# Substitutions in a nanobody against a bacterial thioesterase

Target, a bacterial thioesterase: MLIPARFNGPPGSGNGGWCAGVFATAAGAVIGGPAHQVTLRLPPPLDTPLALRDGSILAGDALVAEVTAGADAGDGAPPVPFAEASAASRNYPGLTAHPFPGCFVCGPDRAPGDGLRIFPGPLAGDRTAAPWTVPDDVRAETMWAALDCPGGWAAIGPAGRAFVLGRIAARIGELPAPGAECVVTGSLSAVSGRKATVDSAVYGPDGRRLASARATWLAVI

Starting nanobody, numbered sequentially along its chain: QVQLVESGGSLVQPGGSLRLSCAASGRISDDYSMGWFRQAPGKEREFVAAIALSSGITNYADSAKGRFTLSRDNTKNTVYLQMNSLKPDDTAVYYCAAFEFYYRGVIGPEDDYWGQGTQVTVSS

Folding the sequences together gives this model.
């Protein structure tokens, strides 16, 4: 398997959620199936051959990630009405100060039709929300990517520090239709030193929860 | 609470070899990696090598590849760093750590266990 450079998070490495989706799918995750957990051990390399062996993702001899089945993805962050998510998204901190403005998922420098342009804005109670128009090429990995940044921005907001994904457990129940107007939510559930535990979810236009995740994010020094 | 104790730091000549040991006082979850970081005077602490406890797979910093070998004794909760072809630039305090996640510069006391360090000096 290989992560094309288009799906970057930080410059030179893969977006955590996208890569986690690729690795979980390679390890047997299916839509409607049980949750999988992905632990990132190194930043996922771009345009580099990766191999799966016994739940380990390898770049040559280097351990990039580990995948386990049967993890707890939680119930996700609570739903937010589309209008409220749209209003919150106008105040997305990444519009003016983004640690990685070229990020495939939430980077404001990515063009429409290229990036997912999920712009999680702050809400009361350590929550975030963004509207999301589903791309034509939506797949399971897209949903994993969508679950990544809304939770991360819930941690960044209150702490005022940049964070990176360390571990994510997710369950993809259903894919939304291309062009659907979804809401992606995040919430901060715990902080312990440099670790933040966050929840995220994708809600369809009818308000149904399509996917959920629980993740651990790490503050960057 | 697990304690990490390093040993084996010494003064050696350039081109020499040294073996560091790190013993954990108790069991460390398989969610962790164990390994080594180092800090030279006036520099930031940097990653050297680590082994993932779940898979036994070892990662090395570019500066360590080909010269250093990390190994583990599962029966003793101990990791070893065999350092060969030592250079003056390898002079540093070497810290054993057990940690769940690593991203460049992203390690802190809350989520990690740290030893007190052992001095390695490479000088003629």
């Amino acid at each position: 398997m290989l992560i094309p450079a288009r799906f970057n998070g930080p410059p030179g490495s893969g977006n955590g959620g996208w890569c986690a989706g690729v690795f979980a799918t390679a390890a047997g995750a299916v839509i409607g199936g049980p949750a999988h957990q992905v632990t990132l051990r190194l930043p996922p390399p771009l345009d580099t051959p990766l191999a799966l062996r016994d739940g380990s993702i390898l770049a040559g001899d280097a351990l990039v990630a580990e995948v386990t089945a049967g993890a707890d993805a939680g119930d996700g962050a609570p739903p937010v009405p589309f209008a409220e998510a749209s209003a919150a998204s106008r105040n997305y901190p990444g519009l003016t100060a983004h640690p990685f403005p070229g990020c495939f998922v939430c980077g404001p420098d990515r063009a429409p039709g290229d990036g997912l342009r999920i712009f999680p804005g702050p809400l009361a109670g350590d929550r975030t929300a963004a509207p999301w128009t589903v791309p034509d090429d939506v797949r399971a990995e897209t949903m994993w990517a969508a679950l990544d940044c809304p939770g991360g921005w819930a941690a960044i907001g209150p702490a005022g520090r940049a964070f990176v994904l360390g571990r994510i457990a997710a369950r993809i129940g259903e894919l939304p239709a291309p062009g659907a107007e979804c809401v992606v939510t995040g919430s901060l559930s715990a902080v312990s030193g440099r670790k933040a535990t966050v929840d995220s979810a994708v809600y369809g236009p009818d308000g149904r929860r399509l996917a959920s995740a629980r993740a651990t994010w790490l503050a960057v020094i | 609470q697990v304690q990490l104790v390093e040993s084996g730091g010494s003064l050696v000549q350039p081109g020499g070899s040294l073996r560091l040991s790190c013993a954990a006082s108790g069991r460390i979850s398989d969610d962790y990696s164990m390994g080594w970081f180092r800090q030279a005077p006036g520099k930031e602490r940097e990653f050297v090598a680590a082994i993932a406890l779940s898979s036994g797979i070892t990662n090395y910093a570019d500066s360590a590849k080909g010269r250093f070998t990390l190994s583990r004794d599962n029966t003793k909760n101990t990791v070893y760093l065999q350092m060969n072809s030592l250079k003056p630039d390898d002079t540093a305090v070497y810290y054993c750590a057990a940690f769940e996640f690593y991203y460049r510069g992203v390690i802190g006391p809350e989520d990690d266990y740290w030893g007190q360090g052992t001095q390695v000096t490479v000088s003629s």

All structures and outcomes described here were predicted by a model, and none was measured in an experiment.

## E100D and G108S

The candidate carrying E100D and G108S in CDR3 was set against the template, the best design so far, and its predicted binding was indistinguishable. The binder's Glu100 had formed salt bridges with target Arg167 and Lys195 and a backbone hydrogen bond to Arg41. The shorter Asp100 kept the Lys195 bridge and made its backbone hydrogen bond to Arg167 instead. Ser108 rested against target Lys195, whereas glycine had only grazed Arg194. This basic patch seemed to accept either acid, and the starting design remained the template.

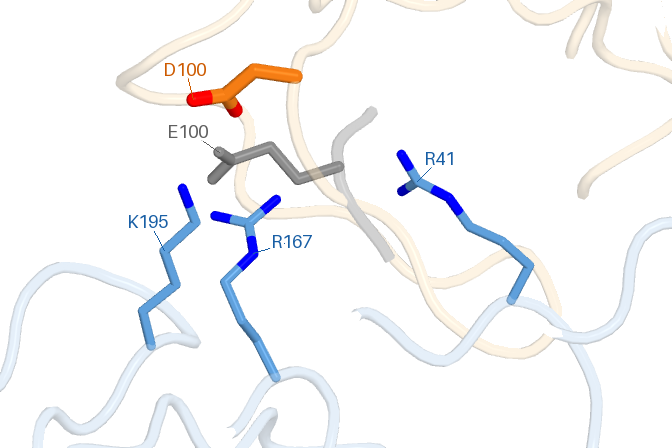
E100D near target Arg41, Arg167 and Lys195, with the old side chain gray, the new one orange and target residues blue. Here and below, any dashes link polar atoms that lie close in one sampled model; the description keeps to bonds found in a majority of the models.

## N59I and F101S

Per the model, N59I in CDR2 with F101S in CDR3 probably lowered affinity sharply. The binder's Asn59 had hydrogen-bonded to the backbone of target Leu63, while Phe101 had lain against target Thr39, Gly166, Arg167, Lys195, Thr216 and Leu218. The candidate could not be placed reliably, so its contacts were unknown. Isoleucine lacks a polar side chain and serine covers far less surface than phenylalanine, so either substitution could have been responsible.

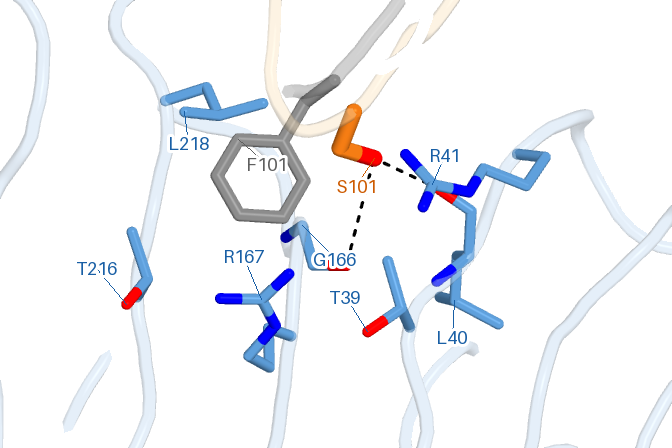
F101S with target Thr39, Gly166, Arg167, Thr216 and Leu218 among the residues drawn.

## N59W

After N59W, the binder was expected to show a large loss in affinity relative to the template. Trp59 touched target Leu42, Ala62 and Leu63, but the hydrogen bond to the Leu63 backbone was gone. Added hydrophobic bulk apparently could not replace a small amide pairing with the backbone of a target strand.

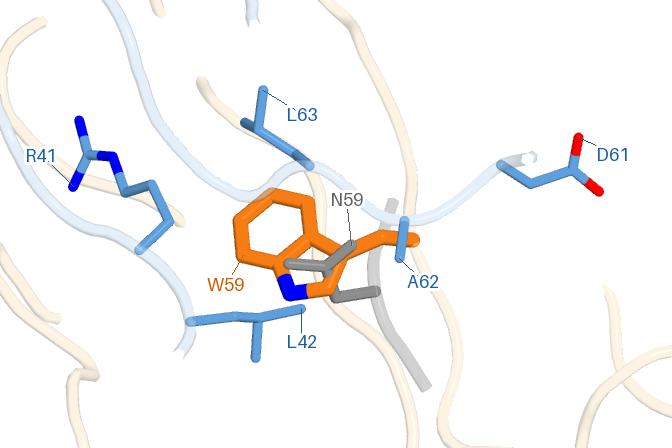
N59W beside target Arg41, Leu42, Asp61, Ala62 and Leu63.

## E110D

Compared with the template, the E110D candidate had much the same predicted binding. Glu110, in the binder's CDR3, had leaned on target Gly193, and Asp110 only brushed Gly193 and Arg194. Neither acid formed a salt bridge, which suggested a peripheral position where length mattered little. The template was kept.

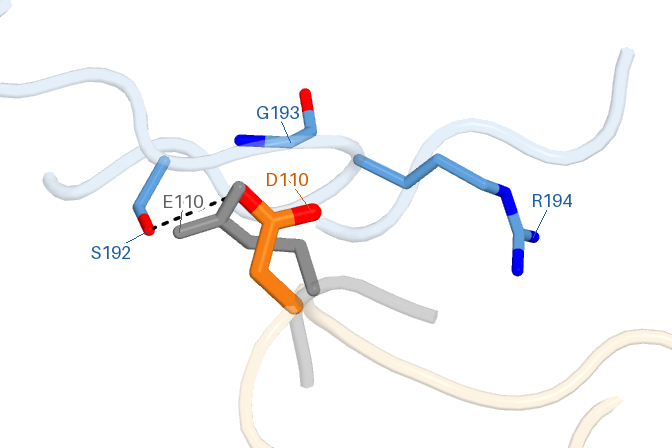
E110D near target Ser192, Gly193 and Arg194.

## I57M

The model indicated that I57M in CDR2 probably reduced affinity. Like isoleucine, Met57 sat against target Leu58 and Leu63, and elsewhere the binder's Asp31, Glu100 and Asp111 gained packing with target Arg167, Lys195 and Arg194, respectively. These contacts did not explain the decline. Possibly the flexible methionine fitted the leucines less snugly than the branched isoleucine.

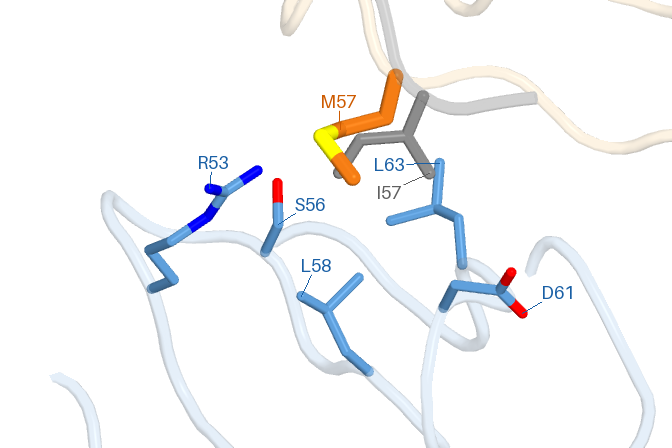
I57M with target Leu58 and Leu63 and nearby Arg53, Ser56 and Asp61.

## T58H and F101E

With T58H in CDR2 and F101E in CDR3, the binder was predicted to lose affinity. Its His58, like the threonine, scarcely reached target Asp61. Glu101 still lay against target Gly166, Arg167, Thr216 and Leu218 and formed salt bridges with Arg167 and Lys195, but left Thr39. The binder's Tyr102 also gained contact with target Arg41, and Asp111 a hydrogen bond to the Arg194 backbone. A charged group may have suited this partly nonpolar surface less than an aromatic ring, although the effect of T58H could not be separated.

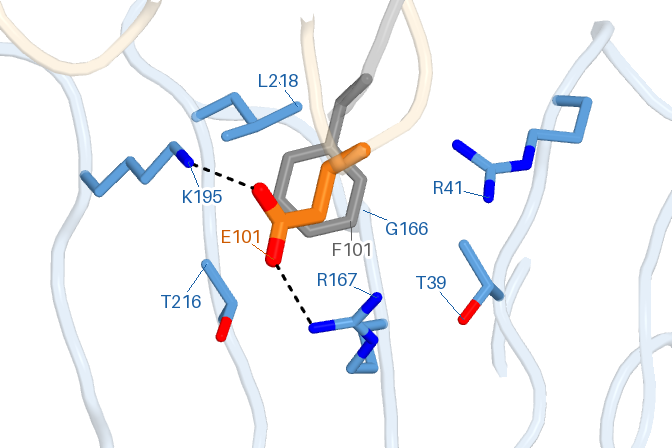
F101E among target Thr39, Arg41, Gly166, Arg167, Lys195, Thr216 and Leu218.

## I57A

When the I57A candidate was set against the template, its computed binding was far inferior. The binder's Ile57 had spanned target Leu58 and Leu63, whereas Ala57 reached only Leu63. A methyl group was probably too small to cover this hydrophobic patch.

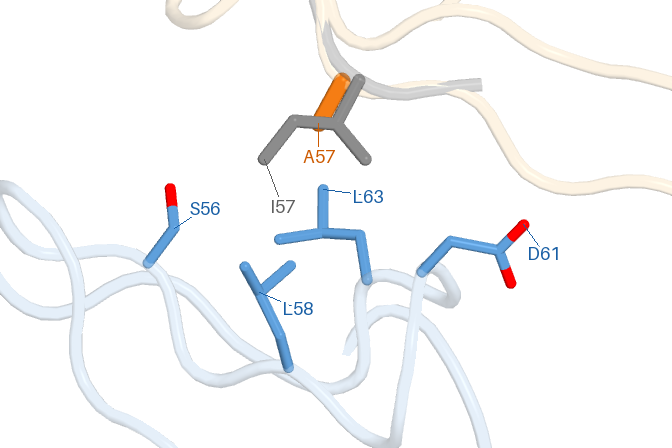
I57A near target Ser56, Leu58, Asp61 and Leu63.

## N59K

According to the model, N59K probably weakened binding. Lys59 lost the hydrogen bond and packing with target Leu63 and only skimmed Leu42, and the binder's Ile57 came away from target Leu58. New contacts from binder Asp31, a hydrogen bond to target Gln37 and packing on Arg167, evidently did not compensate. As with tryptophan, the result suggested that Asn59 helped seat CDR2 through its hydrogen bond.

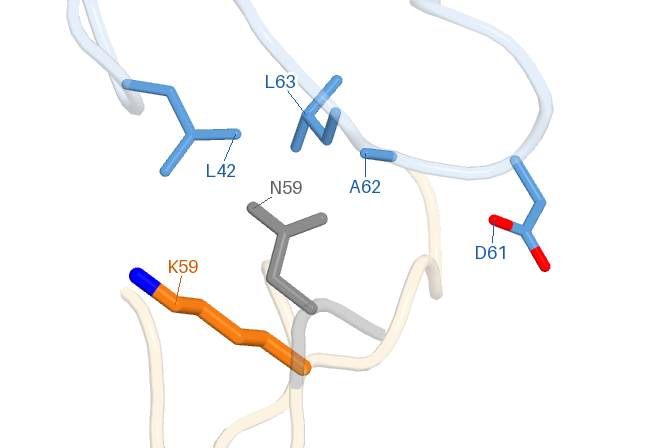
N59K near target Leu42, Asp61, Ala62 and Leu63.

## R104D

After R104D in CDR3, the binder was expected to gain affinity over the template. Neither arginine nor aspartate held a lasting contact with the target, but the binder's Asp111 now packed against target Arg194 and hydrogen-bonded to its backbone. The effect therefore looked indirect: removing a positive charge may have eased the approach of CDR3 to a surface bearing Arg41, Arg167, Arg194 and Lys195. This candidate became the template.

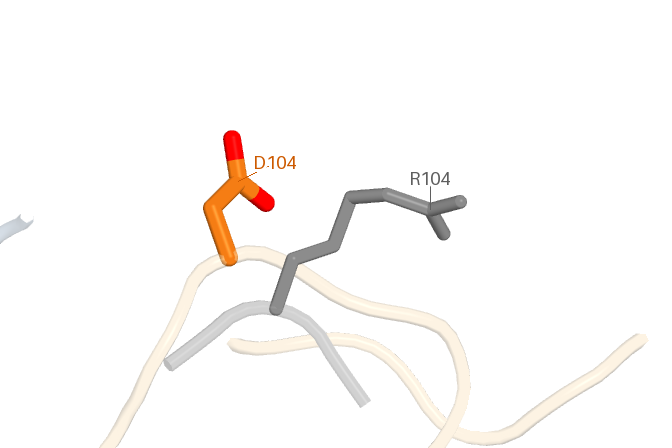
R104D, with no target residue close enough to be drawn.

## I57K

Set against the new template, the I57K candidate showed far poorer predicted binding. The binder's Lys57 retained target Leu63 but lost Leu58, and a new hydrogen bond from binder Ser55 to target Glu66 did not appear to make up for it. Alanine and lysine had both given up Leu58 and fared much worse, while methionine kept it and suffered less. That pattern pointed to a need for a nonpolar side chain covering both leucines.

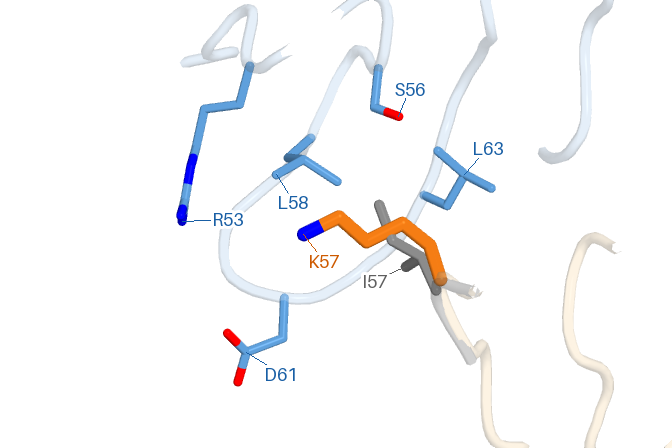
I57K with target Arg53, Ser56, Leu58, Asp61 and Leu63.

## S33M and G105Y

Per the model, S33M in CDR1 with G105Y in CDR3 probably boosted affinity. The binder's Ser33 had hardly met target Arg41, whereas Met33 packed against it, plausibly because methionine could lie along the arginine's aliphatic stem. Tyr105, like the glycine, had no consistent target contact in this candidate, though replacing glycine could have stiffened the loop. Neither substitution was tested alone, and both entered the template.

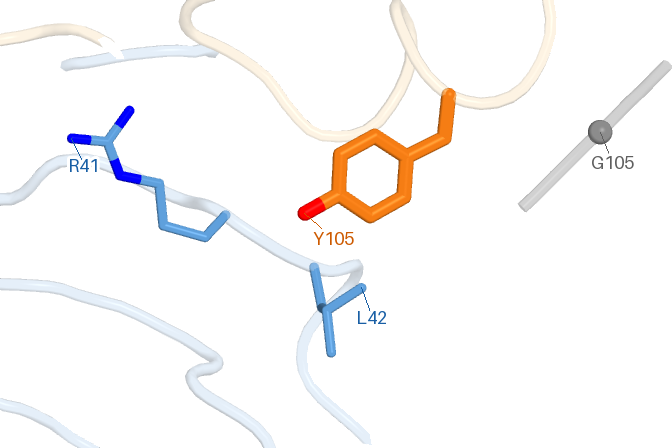
G105Y with target Arg41 and Leu42, the old binder laid onto the new pose.

## D104L and G108Q

With D104L and G108Q in CDR3, the binder was predicted to match the template in affinity. Leu104 lightly touched target Val164, Ala219 and Val220, where aspartate had made no stable contact. Gln108 lost the glycine's faint contact with target Arg194, and binder Asp111 no longer packed on that arginine. Unless the substitutions offset each other, the earlier benefit at position 104 may have come more from removing arginine than from adding an acid. Neither was carried forward.

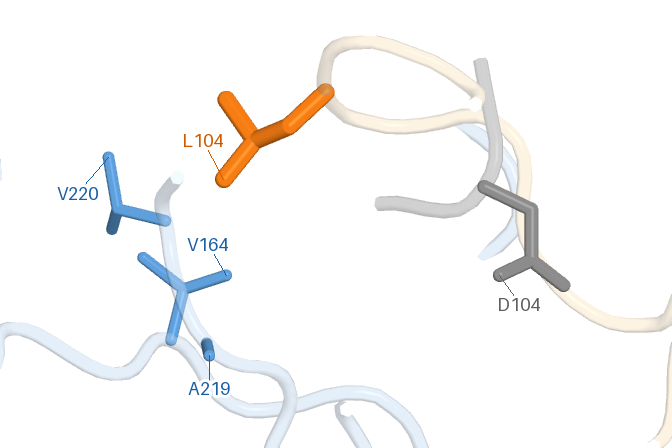
D104L near target Val164, Ala219 and Val220, the old binder laid onto the new pose.

## I107Q and G108V

The candidate with I107Q and G108V in CDR3 could not be told apart from the template in predicted binding. The binder's Ile107 had grazed target Arg194, Ala219 and Ile221, and Gln107 grazed only Arg194. Val108 packed on Arg194 more fully than glycine had. These modest shifts suggested a tolerant stretch of the loop, and the template stayed unchanged.

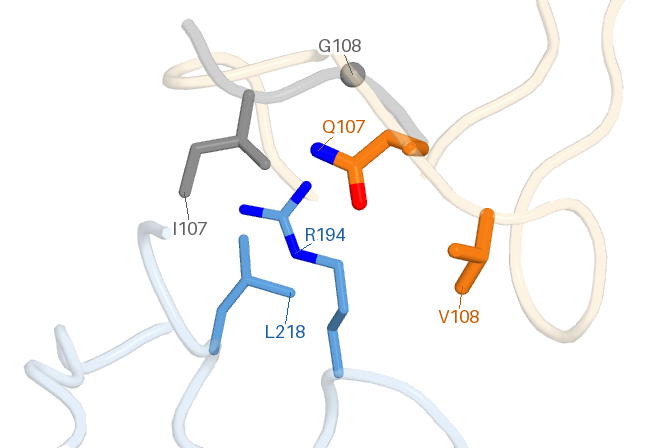
I107Q and G108V near target Arg194 and Leu218, the old binder laid onto the new pose.

## Y102A

The model suggested that Y102A in CDR3 probably raised affinity. The binder's Tyr102 had lain along target Leu40, Arg41, Leu42 and Pro43, and Ala102 kept only Leu42 and Pro43. Elsewhere, binder Tyr32 gained a hydrogen bond to target Lys195, and Asp104 settled against Pro43. Binder Phe101 and Asp111 stopped packing on Lys195, and Asp111 lost its hydrogen bond to the Arg194 backbone. Removing the ring may have let the loops settle more favorably, though these mixed changes gave no clear explanation. The substitution was kept.

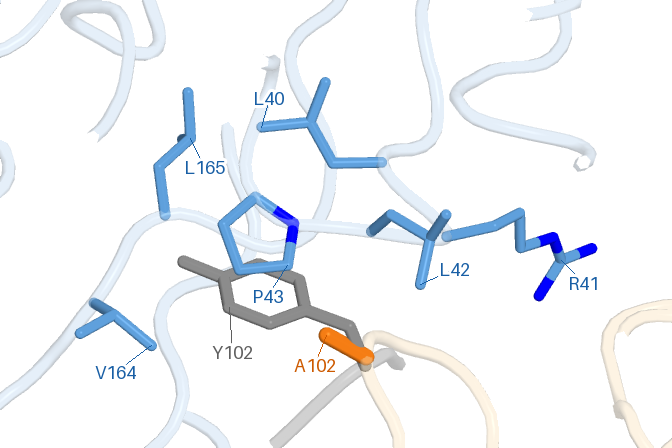
Y102A beside target Leu40 to Pro43, Val164 and Leu165.

## The resulting design

The best design overall carried S33M, Y102A, R104D and G105Y. It was predicted to bind far better than the starting nanobody, with a confidently modelled interface.

Final sequence: QVQLVESGGSLVQPGGSLRLSCAASGRISDDYMMGWFRQAPGKEREFVAAIALSSGITNYADSAKGRFTLSRDNTKNTVYLQMNSLKPDDTAVYYCAAFEFAYDYVIGPEDDYWGQGTQVTVSS

In this complex, the binder's Tyr105 lay against target Val164, Leu218 and Val220 and made a backbone hydrogen bond to Arg194, contacts it had lacked when introduced. Binder Asp111 and Asp112 formed salt bridges with Arg194.

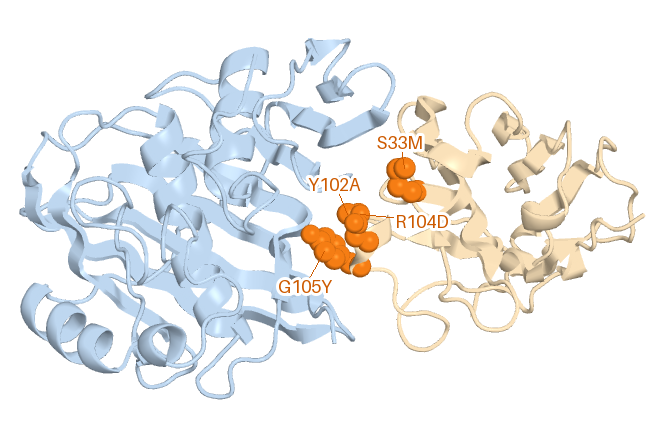
The whole final complex, with the target pale blue, the binder pale orange and side chains that differ from the start as orange spheres.

## What the predictions favored for this target

In CDR2, the predictions favored a branched hydrophobic residue, Ile57, across target Leu58 and Leu63, and the small amide of Asn59 hydrogen-bonded to the Leu63 backbone. Every replacement tried at either position lowered predicted affinity. Binder Ser54, which hydrogen-bonded to target Glu66, was never varied.

In CDR3, they favored keeping an acid at position 100 facing target Arg167 and Lys195, and aromatic Phe101 over Thr39, Gly166, Thr216 and Leu218, although Phe101 was only replaced alongside other substitutions. Small Ala102 was preferred to tyrosine beside target Leu42 and Pro43. Met33 in CDR1, against target Arg41, and Tyr105 were favored as a pair. Positions 107, 108 and 110 appeared tolerant of the substitutions tried.

The predictions argued against arginine at position 104, against shrinking or charging position 57, and against giving up the Asn59 hydrogen bond for bulk or charge.